Scientist: The target is an anti-sigma factor antagonist from Pseudonocardiaceae: MTEHTTGRVTTTELDDGLLLVHVSGSLDAASHRPVAAELNALFERRPPSMVLDLREVDFMGSAGIALLINAKHRAGRLGTPFAVVADSRSVLRPLQISQVDGALPVHPTVDAAVAAVRLVST

The starting binder is a nanobody, numbered sequentially along its chain: QVQLVETGGGLVQPGGSLKLSCAASGSTSGIFLLGWYRQAPGKQRELVATMNRRGDILSEDSVKGRFTISRDNAKNTVYLQMNSLKPEDTAVYYCNALVILGGAEAYWGQGTQVTVSS

This is the structural model for those sequences.
Amino acid sequence: MTEHTTGRVTTTELDDGLLLVHVSGSLDAASHRPVAAELNALFERRPPSMVLDLREVDFMGSAGIALLINAKHRAGRLGTPFAVVADSRSVLRPLQISQVDGALPVHPTVDAAVAAVRLVST
Amino acid sequence: QVQLVETGGGLVQPGGSLKLSCAASGSTSGIFLLGWYRQAPGKQRELVATMNRRGDILSEDSVKGRFTISRDNAKNTVYLQMNSLKPEDTAVYYCNALVILGGAEAYWGQGTQVTVSS
């Protein structure tokens, strides 16, 4: 057993108040709950935009997919520009099969995701 | 709410076969993905095979050609036919549903043990 069986969150605030949210560990039935709680708290701060960085996530099950869909819906309700960074097989394959209509704006790099949310914010 | 009930696990020799079943009940019209994951002791849970609403299938490379996922829509039941079993297939197999009805939620069965040993 390793520490990455629990999802973990750290944040970086950029110049314009954009929250870059780094997620690591696994997102499954038990481990996704702390990440969901932290994301809700971050949305309550009303950031001008948010980017979820999933490059350090080593497992994503359907609970993780559900978490991402719900986060995007929350961002939409709040008017918060939102994007996701993913470049690993552990995240991309589950997202691909879900066929959630492109509602998750996934980018291969942090720079691309940040550029995308800043374009919407201007 | 969706409930998932699994059957079909057991002990089998290498080269053998098993068929797992998962019956879904409740709000099944909202199921976007229905399929199987597995978790060996001390390992991360991994996708085995899943099916979306269109019938498209995604499966792990290590099981392609050996495992077949299928669905009986009339019974809201998904099956995993497991052939040519190897010791590395030993794991707890979980049925899983991604449900989207407004919000999204994942449901898991309780798991069924598959043990492949000589």

Colleague: The complexes are models, so all structures and outcomes are predicted rather than measured.

Scientist: In the binder's CDR3, Gly102 and Gly103 only graze target His73 and Asn70, respectively. What does Gly102→Phe + Gly103→Leu do?

Colleague: The pair is computed to be favorable, and this candidate becomes the incumbent, the design to build on. Phe102 makes a backbone hydrogen bond to target His73, while Leu103 rests against Asn70 and His73. Larger side chains probably cover this helix better, though neither mutation can be credited alone.

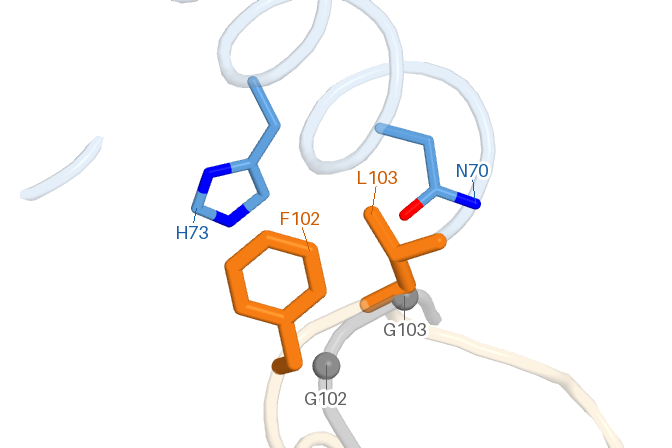
Gly102→Phe + Gly103→Leu beside target Asn70 and His73, with old side chains gray, new ones orange and target residues blue. Only one of the repeated predictions is pictured each time, with dashes for its possible hydrogen bonds; the text follows the consensus of the predictions, so the two can differ.

Scientist: Arg53 in CDR2 brushes target Gln99. How does Arg53→His fare?

Colleague: It is predicted to be harmful, so the incumbent stays. His53 finds no lasting contact, and binder Asn52 stops packing against target Gln99, which may contribute.

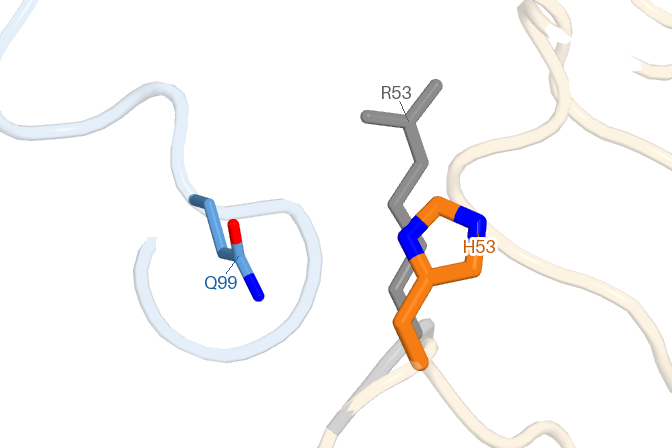
Arg53→His near target Gln99.

Scientist: And Arg53→Tyr, at that same glancing contact?

Colleague: That is predicted to destabilize the complex greatly. Tyr53 still skims target Gln99, and binder Asn52 again loses its packing there. Flexible arginine may fit better than a ring, but the contacts don't explain why tyrosine costs so much.

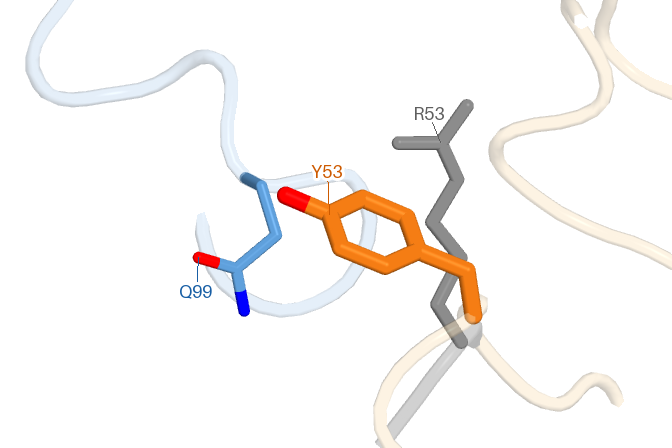
Arg53→Tyr near target Gln99.

Scientist: Phe32 in CDR1 hardly reaches target Ser98. What about Phe32→Arg?

Colleague: It is predicted to stabilize the complex and joins the incumbent. Arg32 hydrogen-bonds to the backbone of target Ser98 and Gln99. Where a helix gives way to a loop, carbonyls are often exposed, and arginine probably supplies the donors that phenylalanine lacks.

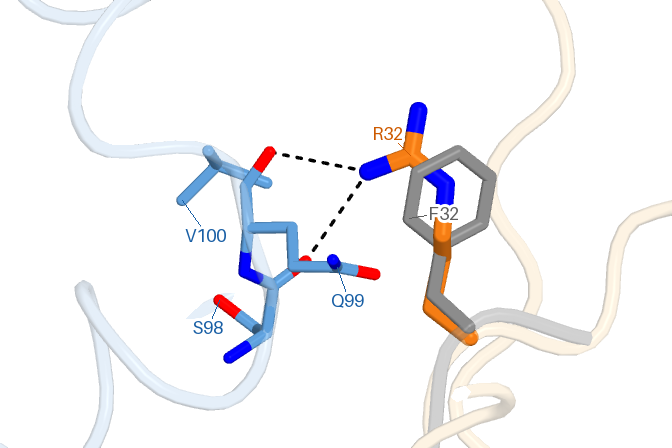
Phe32→Arg with target Ser98, Gln99 and Val100.

Scientist: In CDR3, Leu98 lies against target Ser62, Ile65 and Ala66, and Leu103 against Asn70 and His73. What happens with Leu98→Phe + Leu103→Ile?

Colleague: The candidate is computed to be strongly unfavorable. The binder can no longer be placed reliably, so there are no new contacts to read. Either change of shape could be responsible.

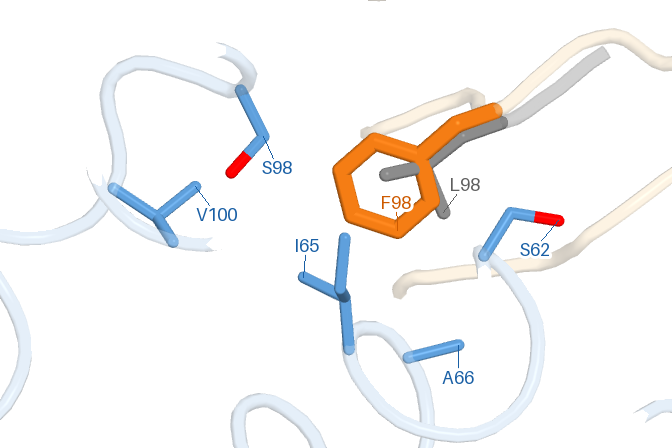
Leu98→Phe among target Ser62, Ile65, Ala66, Ser98 and Val100.

Scientist: Also in CDR3, Ile100 touches target Ile69, and Ala106 touches Ser62 and Ala63. What of Ile100→Glu + Ala106→Arg?

Colleague: Together they are predicted to be very harmful, leaving no trustworthy binding arrangement. Putting charges against this uncharged stretch of helix may cost them water without offering partners, although their separate effects are unknown.

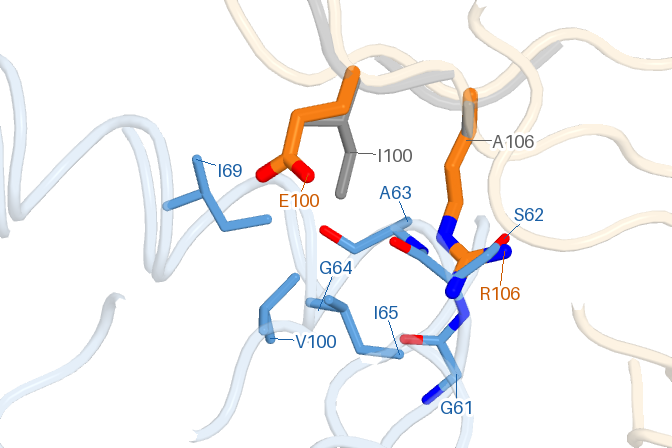
Ile100→Glu + Ala106→Arg laid onto the earlier design's pose, near target Ser62, Ala63, Ile65 and Ile69.

Scientist: Arg32 bonds to the backbone of target Ser98 and Gln99, while Leu58 in CDR2 sits on target Pro94 and Ile97. How about Arg32→Gln + Leu58→Trp?

Colleague: This is computed to be unfavorable. Gln32 still hydrogen-bonds to both partners, though no longer to the Gln99 backbone, and Trp58 adds contact with target Arg93. The cost could come from losing arginine's charged donors or from accommodating tryptophan's bulk.

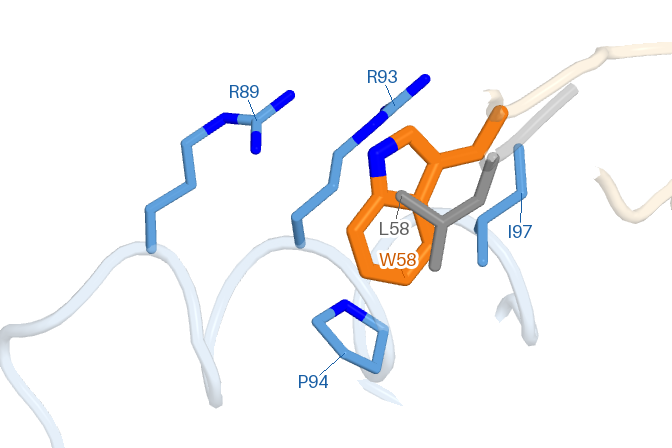
Leu58→Trp with target Arg89, Arg93, Pro94 and Ile97.

Scientist: What does Leu58→Ile do over target Pro94 and Ile97?

Colleague: It is predicted to be harmless, with no real gain, so leucine stays. Ile58 keeps both contacts and reaches target Arg93. A hydrophobic side chain of the same size seems to serve equally well.

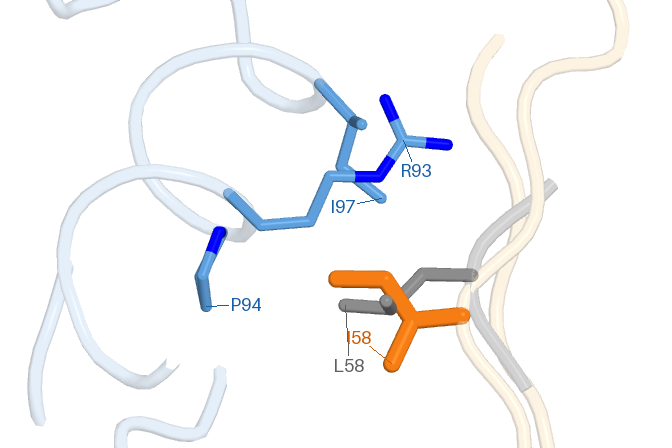
Leu58→Ile with target Arg93, Pro94 and Ile97.

Scientist: Next door, binder Ile57 makes a backbone hydrogen bond to target Arg93. What follows from Ile57→Val?

Colleague: The mutation is computed to be neutral, and the incumbent stands. Val57 lacks that bond and only grazes target Ile97, suggesting the bond contributes little.

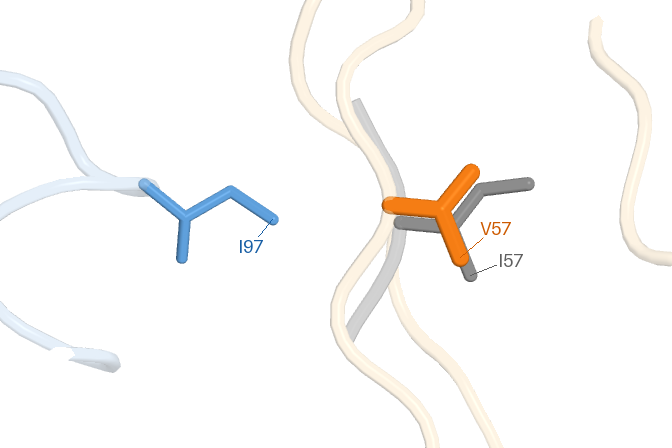
Ile57→Val near target Ile97.

Scientist: Back at the leucine covering target Pro94 and Ile97, what about Leu58→Thr?

Colleague: It is predicted to destabilize the complex. Thr58 hydrogen-bonds to target Arg93 and still meets Ile97, but leaves Pro94. The polar bond apparently cannot repay the lost hydrophobic cover.

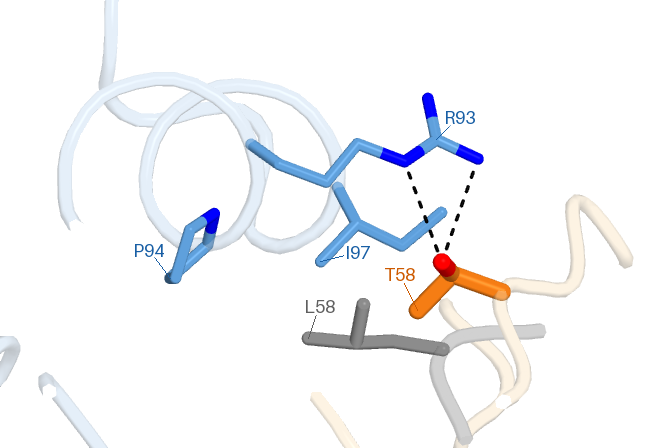
Leu58→Thr with target Arg93, Pro94 and Ile97.

Scientist: Asn96, at the base of CDR3, hydrogen-bonds to target Ser62. How does Asn96→Phe turn out?

Colleague: It is computed to be highly unfavorable, and the binder's placement becomes uncertain. Phenylalanine's side chain cannot make that bond, and its ring may crowd the site.

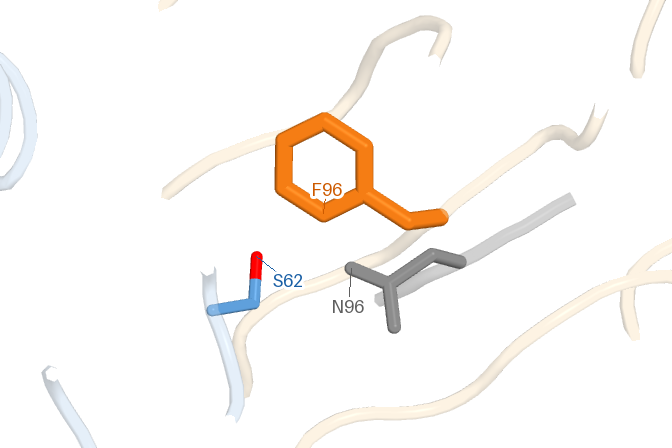
Asn96→Phe beside target Ser62.

Scientist: Leu58→Met + Asn96→Gly changes both the residue on target Pro94 and Ile97 and the one bonded to Ser62. What is the result?

Colleague: The combination is predicted to be harmful. Met58 keeps leucine's contacts and adds target Arg93, but Gly96 holds nothing steadily. Binder Arg32 and Ile57 also lose their hydrogen bonds to the target. Removing asparagine may loosen the wider interface, though methionine could share the blame.

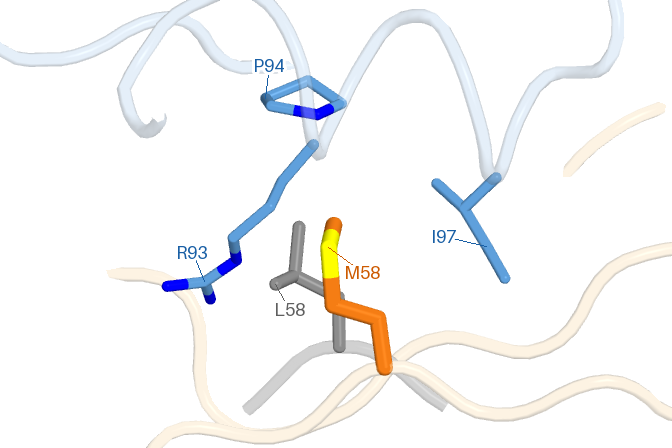
Leu58→Met with target Arg93, Pro94 and Ile97.

Scientist: What does Leu98→Phe do alone, where leucine meets target Ser62, Ile65 and Ala66?

Colleague: It is predicted to destabilize the complex severely, with no dependable model of the contacts. This mutation is therefore enough to account for the earlier result with Leu103→Ile. The rigid ring probably cannot fit where leucine nestles against the helix.

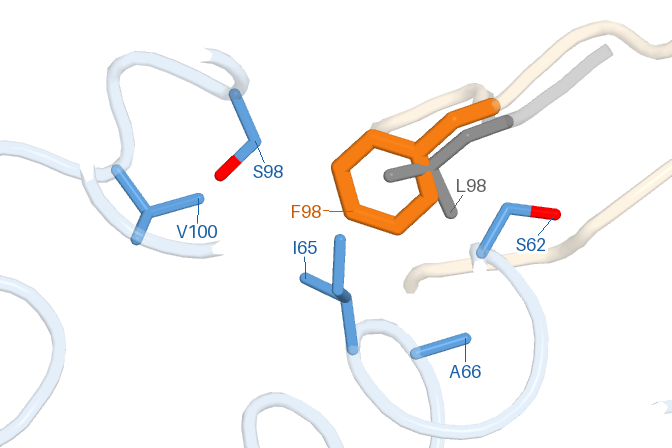
Leu98→Phe among target Ser62, Ile65, Ala66, Ser98 and Val100.

Scientist: Leu33 in CDR1 rests on target Ile97 and Ser98. What if it changes along with that same CDR3 leucine, in Leu33→Val + Leu98→Pro?

Colleague: That candidate is predicted to be very harmful, and no convincing arrangement emerges. Both side chains lose reach, and proline may distort the backbone, but these effects cannot be separated.

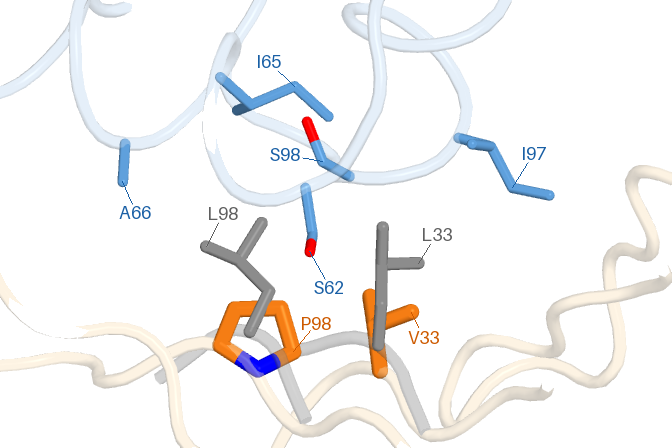
Leu33→Val + Leu98→Pro laid onto the earlier design's pose, with target Ser62, Ile65, Ala66, Ile97 and Ser98.

Scientist: Binder Ala106 contacts target Ser62 and Ala63. What about Ala106→Val?

Colleague: Valine is predicted to be helpful and is carried into the incumbent. It packs against target Ser62 alone, so the contacts don't explain the gain. Its extra nonpolar bulk may fill space better or steady CDR3.

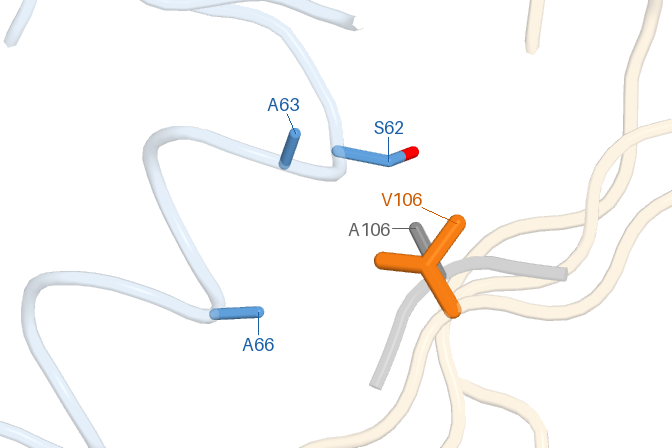
Ala106→Val with target Ser62, Ala63 and Ala66.

Scientist: Returning to the leucine on target Ile97 and Ser98, how does Leu33→Gln do?

Colleague: It is computed to be unfavorable. Gln33 retains both contacts and adds a hydrogen bond to target Ser98, while binder Asp56 loses touch with Ile97. Burying an amide beside that isoleucine probably costs more than the bond returns.

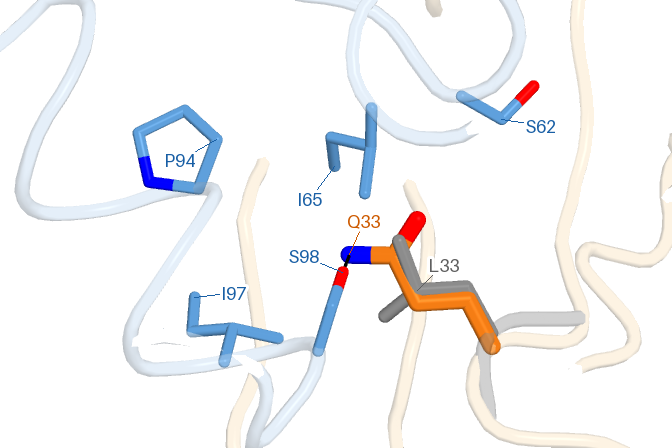
Leu33→Gln with target Ser62, Ile65, Pro94, Ile97 and Ser98.

Scientist: Binder Leu103 leans on target Asn70 and His73. What comes of Leu103→Glu?

Colleague: The swap is predicted to be harmless but no better, so the incumbent keeps leucine. Glu103 trades that packing for a salt bridge with target Arg77, apparently an even exchange.

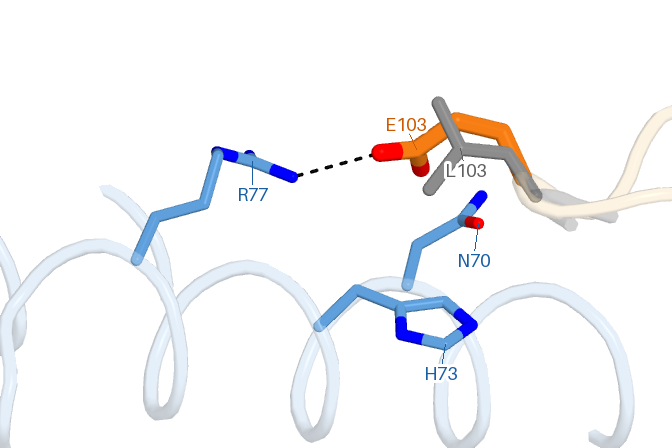
Leu103→Glu with target Asn70, His73 and Arg77.

Scientist: Binder Val106 sits against target Ser62. What does Val106→Ser do?

Colleague: It is predicted to destabilize the complex. Ser106 hydrogen-bonds to target Ser62 and touches Ala63, while binder Arg32 loses its bond to target Gln99. Since valine also outperforms alanine, nonpolar bulk seems to matter more here than an added bond.

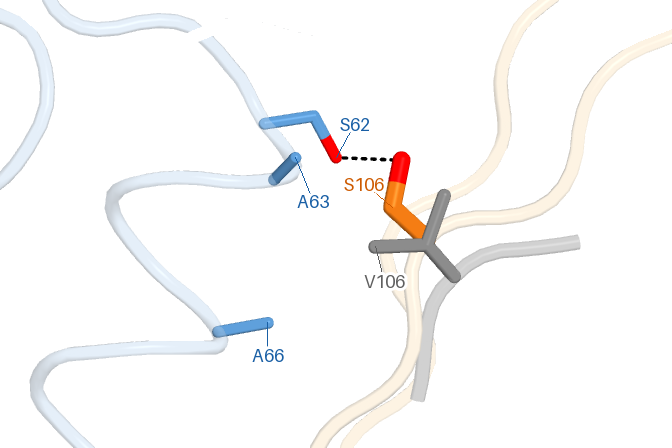
Val106→Ser with target Ser62, Ala63 and Ala66.

Scientist: Which design is best overall?

Colleague: The incumbent with Phe32→Arg + Gly102→Phe + Gly103→Leu + Ala106→Val is computed to be far more favorable than the start, with a confidently modeled interface. Its sequence is: QVQLVETGGGLVQPGGSLKLSCAASGSTSGIRLLGWYRQAPGKQRELVATMNRRGDILSEDSVKGRFTISRDNAKNTVYLQMNSLKPEDTAVYYCNALVILFLAEVYWGQGTQVTVSS

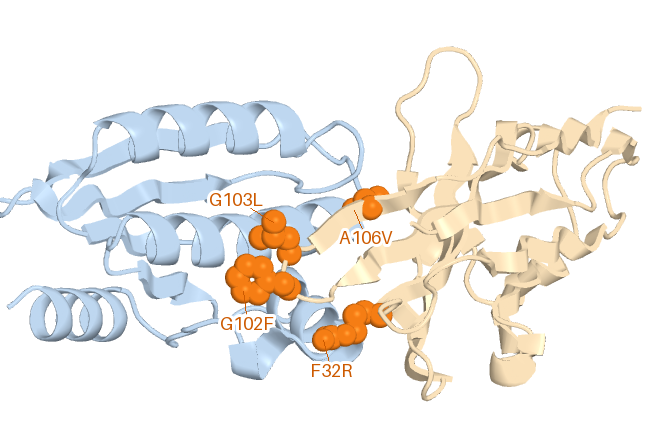
The whole final complex, with the target pale blue, the binder pale orange and side chains that differ from the start as orange spheres.

Scientist: What does this target want from a binder?

Colleague: The predictions favor well-fitted hydrophobic side chains and a few polar anchors across two helical patches. Along target Ser62 to His73, they favor binder Asn96 for its hydrogen bond, Leu98 and Val106 for packing, and Phe102 with Leu103 over two glycines, though glutamate also serves at 103. Around target Arg93 to Gln99, they favor binder Arg32 reaching the backbone, Leu33 and either leucine or isoleucine at 58 covering target Ile97, and arginine retained at 53.

On the binder, they disfavor the aromatic replacements at 53, 96 and 98, and charges introduced together at 100 and 106. They also disfavor glutamine at 33, threonine at 58 and serine at 106, each of which gains a hydrogen bond yet is predicted to weaken binding.